Side-chain swaps in a minibinder for an OmpR/PhoB-type domain

The target is an OmpR/PhoB-type domain-containing protein from Bacillota.

Target sequence: MNKDKNIFDKEKADLVDTNKYDFAGLVVNNHTHECFLYDQQIHLTPIEFSILWYLCENKGKVISSEELFKAVWGEKTLNNNNTVMAHIGRLREKMKESAKNPQFIKTVWGVGYQIE

Starting binder: SMSEREKMKLALRLFKKAVKEGDKEAFNEGLDVIDRMKPKNRIRAYARVSKYLNEFVKRYYAQ

Structure prediction before any mutation:
Amino acid sequence: MNKDKNIFDKEKADLVDTNKYDFAGLVVNNHTHECFLYDQQIHLTPIEFSILWYLCENKGKVISSEELFKAVWGEKTLNNNNTVMAHIGRLREKMKESAKNPQFIKTVWGVGYQIE
Amino acid sequence: SMSEREKMKLALRLFKKAVKEGDKEAFNEGLDVIDRMKPKNRIRAYARVSKYLNEFVKRYYAQ
């Protein structure tokens, strides 16, 4: 039984949890660093989780490769687009998405990446 | 446990193999090796492998 269901936690349950994304079968929990898709856990590396969470935390906003790299790896570097793209590709594979028409991580041509 | 220096050598070998053989599994393992390094070392590591990483992406991803 989950401790979050005790009576005292219920009084706080009306607050929006800014550390959890839950939409269209994708659940990303920044409290636990766990990711579930259609109720099955997806094993993500710390970097993969950080990328996914940054996009989820900024849902609806298009995030450039440069911003993603700085947010996740901690510094700006030149020519980081391919590093970000490789990680996005692997993340899409773990989520069983194709790059052409992904359901969750969208490529916005010439701008960056987005989760709704 | 591999040291950070051993991780760097392994990653470089994996990315070179990935380019030479079109080996996506070696490429993905190279990403994992670097991403398990200490944060301060990851930036330098990606800079050191960038030639091979960029070439792999050009040859086997971006079409």
């Amino acid at each position: 039984m989950n401790k979050d269901k005790n009576i005292f936690d219920k009084e706080k349950a009306d607050l929006v949890d800014t550390n959890k994304y839950d939409f269209a079968g994708l659940v990303v929990n920044n409290h636990t660093h766990e990711c579930f898709l259609y109720d099955q856990q997806i094993h993500l590396t710390p970097i993969e989780f950080s990328i996914l969470w940054y996009l989820c935390e900024n849902k609806g906003k298009v995030i450039s490769s440069e911003e993603l790299f700085k947010a996740v790896w901690g510094e700006k570097t030149l020519n980081n687009n391919n590093t970000v793209m490789a990680h996005i590709g692997r993340l899409r594979e773990k989520m069983k998405e194709s790059a052409k028409n992904p359901q969750f991580i969208k490529t916005v041509w010439g701008v960056g990446y987005q989760i709704e | 446990s591999m040291s950070e220096r051993e991780k760097m050598k392994l990653a470089l070998r994996l990315f070179k193999k990935a380019v030479k053989e079109g080996d996506k599994e070696a490429f993905n393992e190279g990403l994992d090796v670097i991403d398990r390094m200490k944060p301060k070392n990851r930036i330098r590591a990606y800079a050191r492998v960038s030639k091979y990483l960029n070439e792999f992406v050009k040859r086997y991803y971006a079409q």

Every structure and every effect on binding described here is computed, not measured.

1. We begin with L31Y and Y46H, and the predicted hold on the target is far looser. Tyr31 trades the target's Ala86 for Arg90, while His46 hydrogen-bonds to the target's Trp73 but gives up Thr83 and His87. Either swap could be responsible, and the starting design remains the running best.

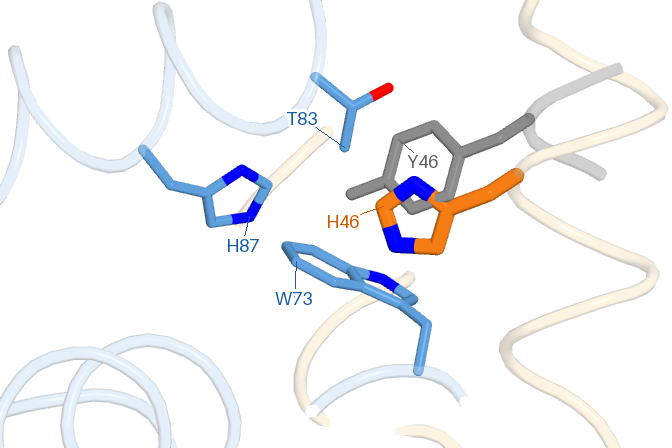
Y46H beside target Trp73, Thr83 and His87, with the old side chain gray, the new one orange and target residues blue. These views use one predicted model apiece and draw its polar contacts as dashes; the discussion ignores those that don't recur across predictions.

2. If S50D and N54E are introduced, the predicted verdict is improvement. Ser50 has no steady partner, whereas Asp50 hydrogen-bonds to the target's Asn82. Glu54 still touches Asn82 but loses the bond Asn54 made. Perhaps that amide is better served from position 50. We carry both swaps forward.

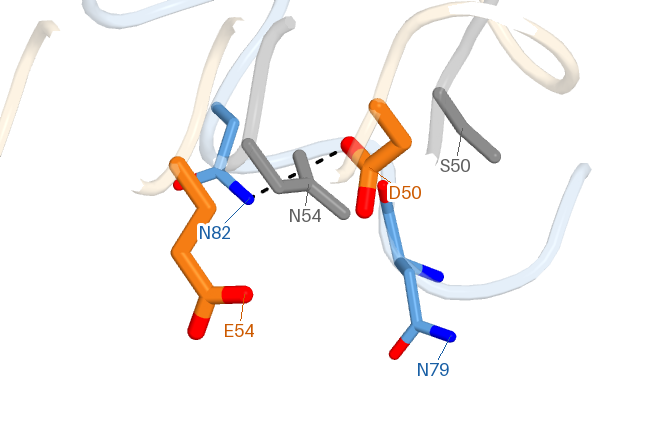
S50D and N54E near target Asn79 and Asn82.

3. For D32W, D35Y and Q63K, the model reports greatly impaired binding. The candidate cannot be placed reliably, so its contacts are unknown. In the running best, Asp32 forms a salt bridge with the target's Arg90, and Asp35 hydrogen-bonds to the target's His87. Bulky rings plausibly disrupt this polar patch.

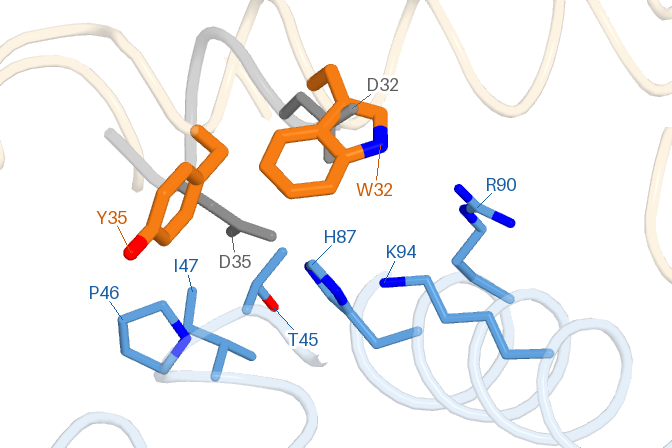
D32W and D35Y with target residues including Ile47, His87 and Arg90.

4. The D35N, I43G and D50E candidate, set against the running best, is predicted to bind about equally. Asn35 keeps the bond to the target's His87 and adds one to Trp73, and Glu50 still bonds to the target's Asn82. Gly43 gives up Ile43's contacts with the target's Trp73 and Glu75. Gains and losses may cancel, and we keep none of these swaps.

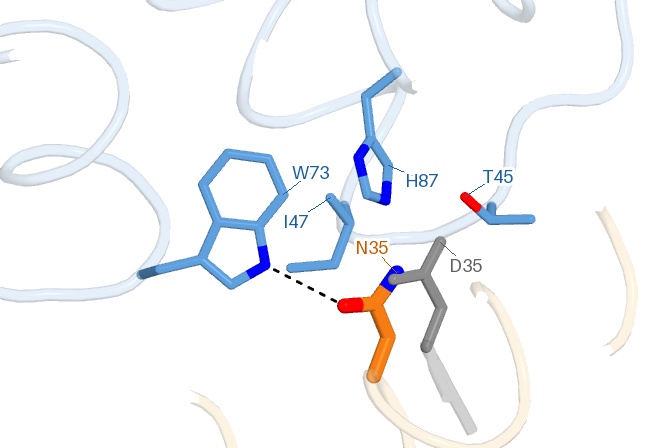
D35N among target Thr45, Ile47, Trp73 and His87.

5. Next is Y46Q, and predicted binding holds roughly steady. Tyr46 lies against the target's Trp73, Thr83 and His87, hydrogen-bonding to the histidine, while Gln46 touches Phe69 and Thr83. Apparently neither the ring nor that bond is essential. Tyr46 stays.

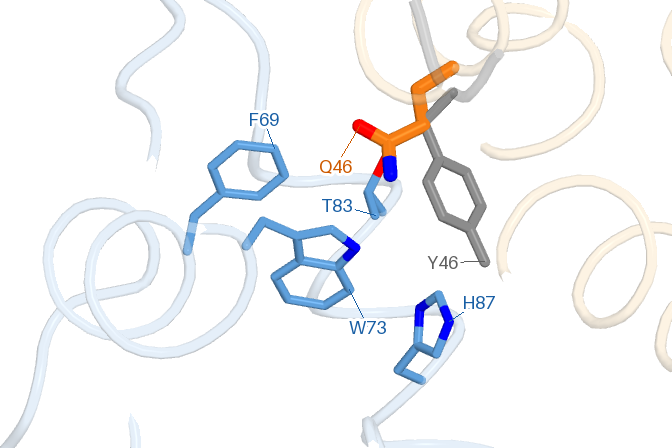
Y46Q with target Phe69, Trp73, Thr83 and His87.

6. For predicted binding, F27L is about neutral. Phe27 rests on the target's Ala86, which the smaller leucine only grazes, and the binder's Val57 loses touch with that alanine too. This particular packing seems to matter little, and Phe27 stays.

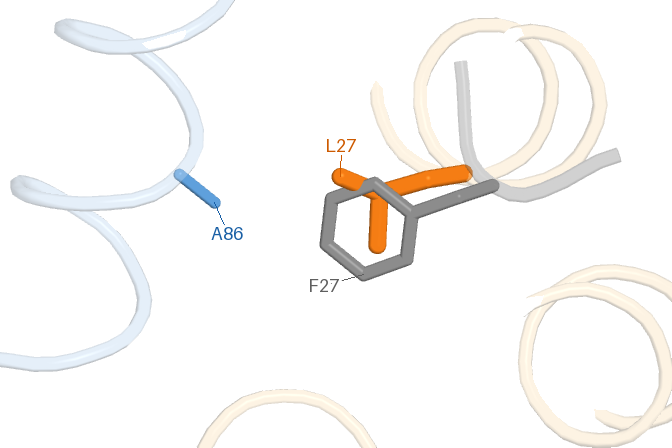
F27L beside target Ala86.

7. Now we reverse a charge with R42E, and the predicted hold is neither tighter nor looser. Arg42 leans on the target's Ile47. Glu42 instead hydrogen-bonds to the target's Trp73, while the binder's Tyr46 loses contact with that ring. Neither side chain forms a salt bridge, which may explain the indifference to charge.

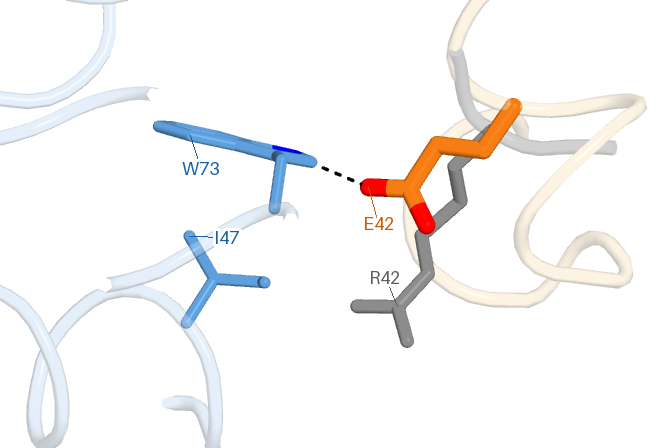
R42E near target Ile47 and Trp73.

8. With D50Y, L53R and V57I, the predicted verdict is severe impairment. No trustworthy complex emerges. The original side chains cover the target's Asn82, Thr83, Met85 and Ala86. Losing Asp50's hydrogen bond or putting a charge in place of Leu53 could be costly, but we cannot separate the swaps.

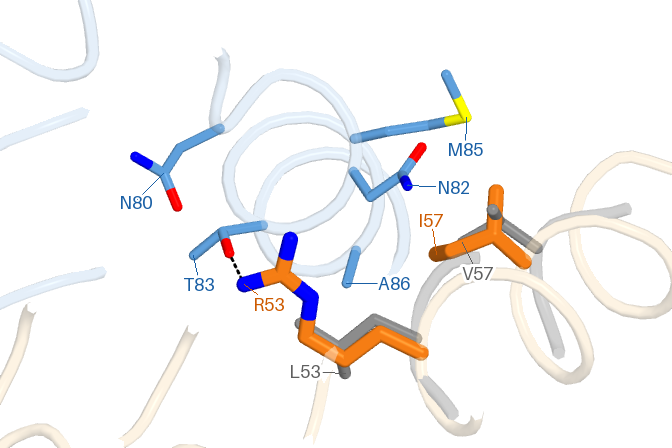
L53R and V57I with target residues including Asn82, Thr83, Met85 and Ala86.

9. The model's answer for Y46W and E54V is essentially unaltered binding. Trp46 keeps the target's Thr83 and His87, trades Trp73 for Phe69 and loses the hydrogen bond. Val54 touches the target's Asn82 as Glu54 does, suggesting that position 54 needs no charge. The running best stands.

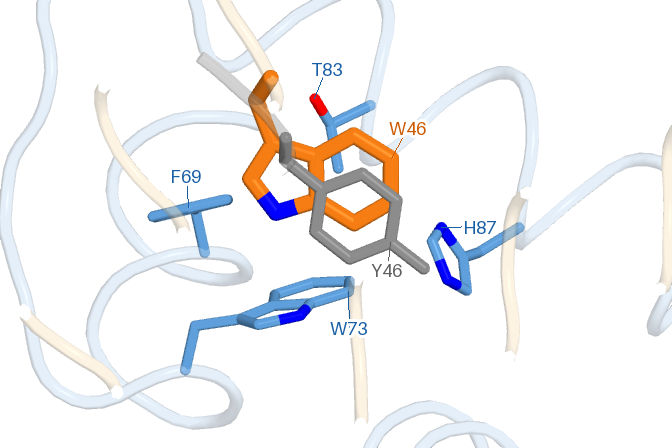
Y46W among target Phe69, Trp73, Thr83 and His87.

10. The V57L candidate is predicted to be a stronger binder than the running best. Val57 touches the target's Met85 and Ala86, while leucine reaches Asn82 and Met85, and the binder's Glu54 loses its Asn82 contact. The longer hydrophobic side chain probably fits this stretch of target helix more snugly. This lone swap earns the credit and is carried forward.

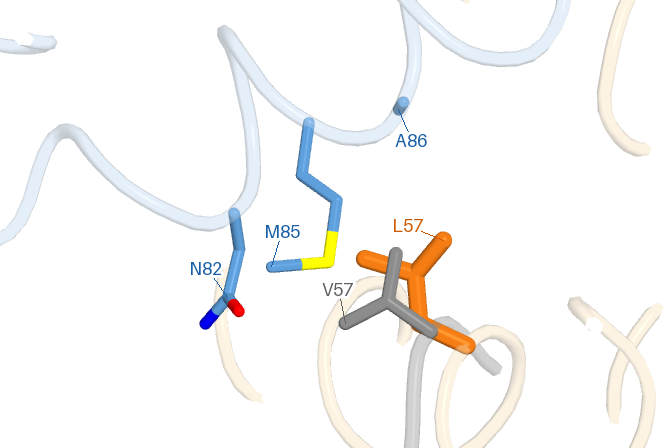
V57L against target Asn82, Met85 and Ala86.

11. We turn to R42K, and predicted binding stays about level. In the running best, Arg42 only brushes the target's Ile47 and Trp73, and lysine does the same. The position looks peripheral, and we leave it alone.

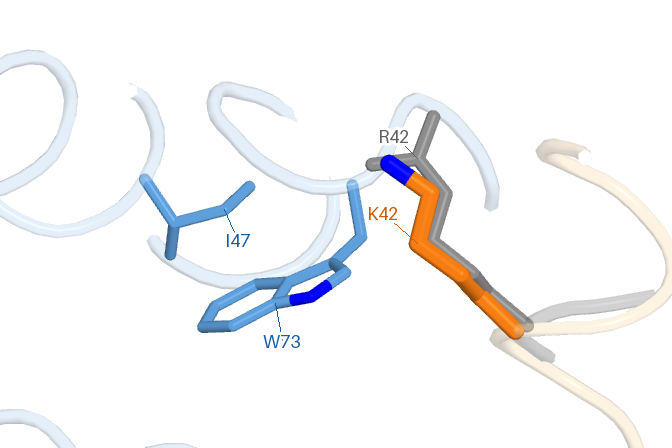
R42K near target Ile47 and Trp73.

12. Together, D32G and I43D are predicted to be detrimental. Gly32 forfeits the salt bridge to the target's Arg90, and the binder's Asn28 loses its backbone hydrogen bond to that arginine. Asp43 gains a bond to the target's Thr77, but leaves Phe69 and brings a like charge near Glu75. Either swap could hurt, and neither is kept.

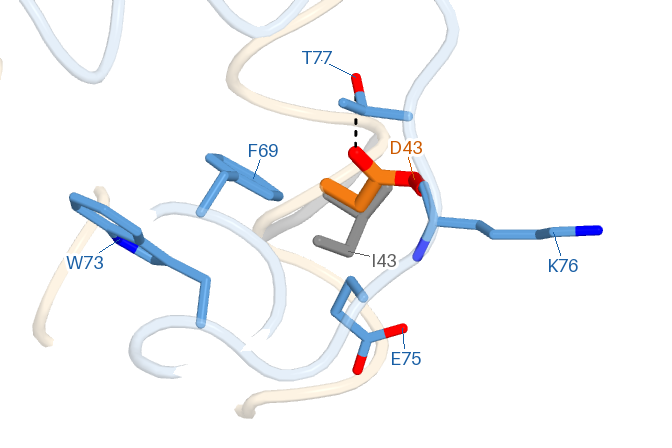
I43D with target Phe69, Trp73, Glu75, Lys76 and Thr77.

13. Take K24I, F27W and D32S, and the predicted hold is much looser. Ile24 cannot make Lys24's salt bridge to the target's Glu93, and Ser32 offers the target's Arg90 only a hydrogen bond. Trp27 still meets the target's Ala86. The lost charge pairs are the likeliest cause.

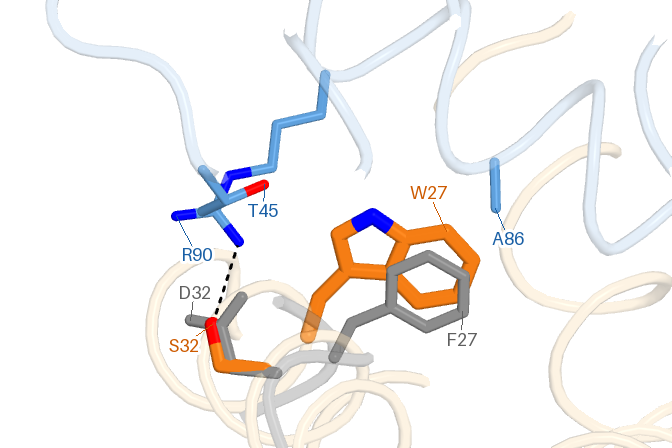
F27W and D32S near target Thr45, Ala86 and Arg90.

14. If I43K is introduced, the predicted verdict is little change. Lysine keeps the target's Glu75 and Thr77, loses Phe69 and hydrogen-bonds to the backbone of Lys76. A polar contact with this loop seems a fair trade for hydrophobic packing, but the running best keeps Ile43.

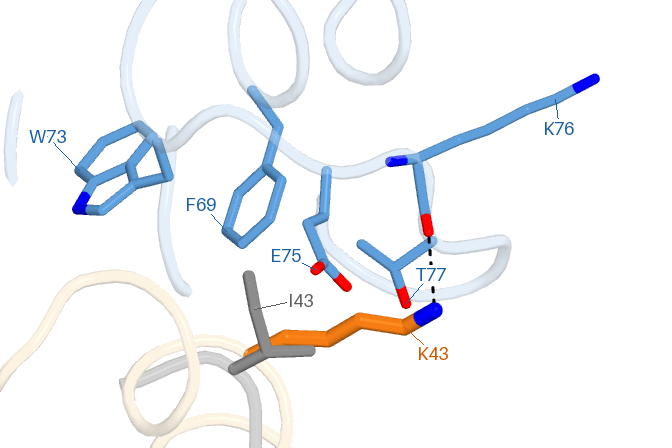
I43K with target Phe69, Trp73, Glu75, Lys76 and Thr77.

15. For D35V and L57W, the model gives sharply impaired binding. The candidate finds no dependable position on the target. Valine cannot supply Asp35's hydrogen bonds to the target's Trp73 and His87, and tryptophan may be too large for Leu57's place against the target's Asn82 and Met85. Both explanations remain conjecture.

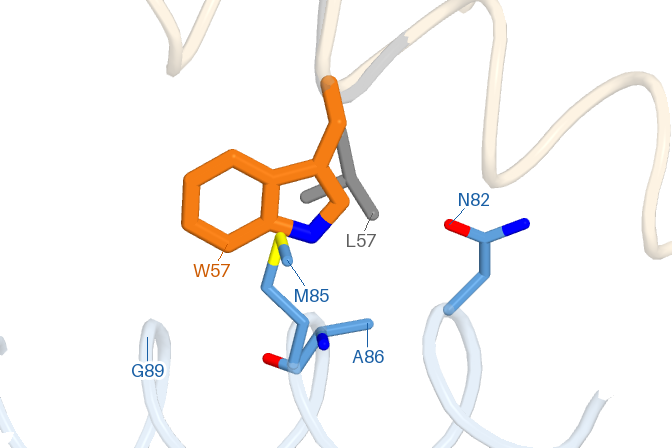
L57W, laid onto the earlier design's pose, with target Asn82, Met85, Ala86 and Gly89.

16. The K24Y and D35F candidate is predicted to bind far more weakly than the running best. Tyr24 only skims the target's Glu93, ending the salt bridge. Phe35 lies against the target's Pro46 and Ile47 but drops the bonds to Trp73 and His87, and the binder's Leu31 also loses His87. Nonpolar contact appears a poor substitute for these polar links.

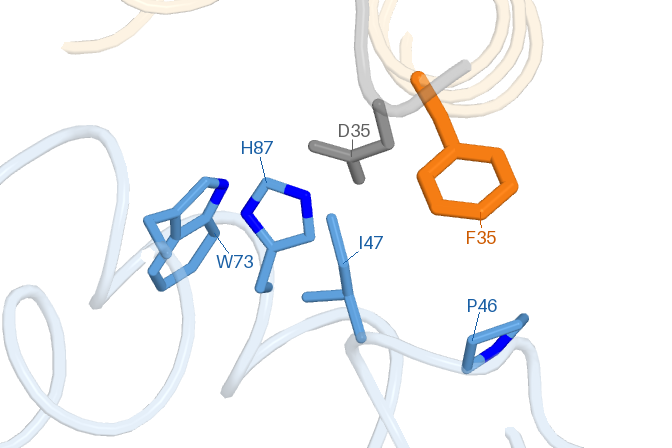
D35F among target Pro46, Ile47, Trp73 and His87.

17. Now consider N28Y, I43V and Y61M, with which predicted binding improves. Tyr28 loses Asn28's backbone bond to the target's Arg90, but lies along Arg90 and Glu93 and hydrogen-bonds to the glutamate. Val43 keeps the target's Phe69 and Glu75 while releasing Thr77. Met61 reaches the target's Gly89, where Tyr61 has no steady partner, and the binder's Leu57 picks up the target's Ala86. Broader coverage of this helix may explain the gain, though no swap is isolated. All three are kept.

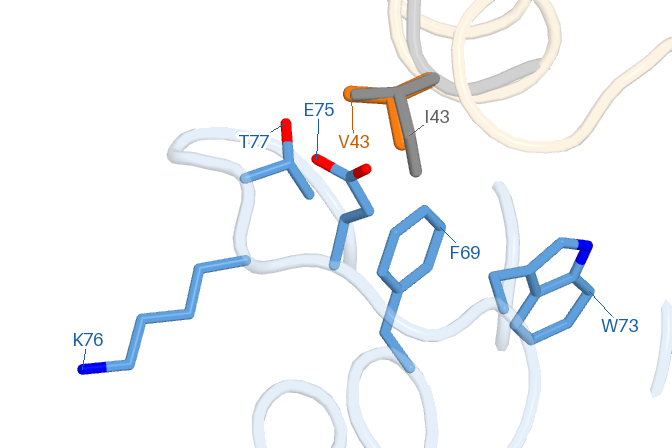
I43V with target Phe69, Trp73, Glu75, Lys76 and Thr77.

That candidate is the overall best. It carries N28Y, I43V, S50D, N54E, V57L and Y61M, and is predicted to bind far better than the start, with a confidently modelled interface.

Final binder: SMSEREKMKLALRLFKKAVKEGDKEAFYEGLDVIDRMKPKNRVRAYARVDKYLEEFLKRYMAQ

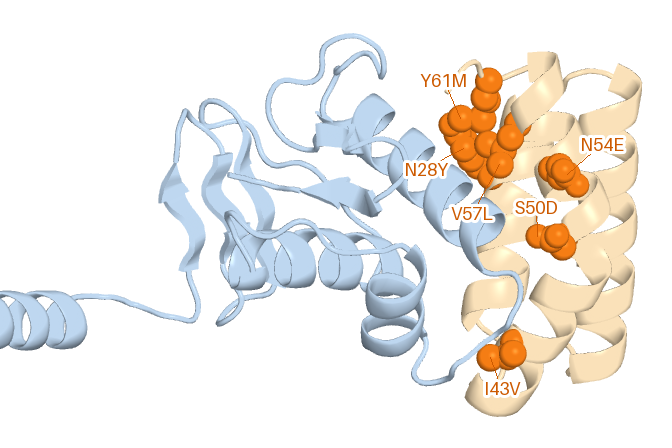
The whole final complex, with the target pale blue, the binder pale orange and side chains that differ from the start as orange spheres.

So what does this target want? The predictions favor polar anchors on the binder's second helix: Lys24 opposite the target's Glu93, Asp32 opposite its Arg90, and a small hydrogen-bonding residue at 35, aspartate or perhaps asparagine, facing its Trp73 and His87. Every candidate that gives up one of these anchors fares worse, although always with other swaps present.

Along the target helix from Asn82 to Glu93, the predictions favor an acidic hydrogen-bonding partner at binder position 50 and hydrophobic cover from Leu31, Leu53 and Leu57, the last having the clearest support. Tyr28 and Met61 extend that cover. Binder positions 27, 42, 43, 46 and 54 look more forgiving, though His46 and Asp43 appear only in candidates predicted to be weaker.

What the predictions mainly discourage is removing the salt bridges or putting a hydrophobic side chain at 35. With less certainty, they also warn against tyrosine at 31 or 50, arginine at 53 and tryptophan at 57.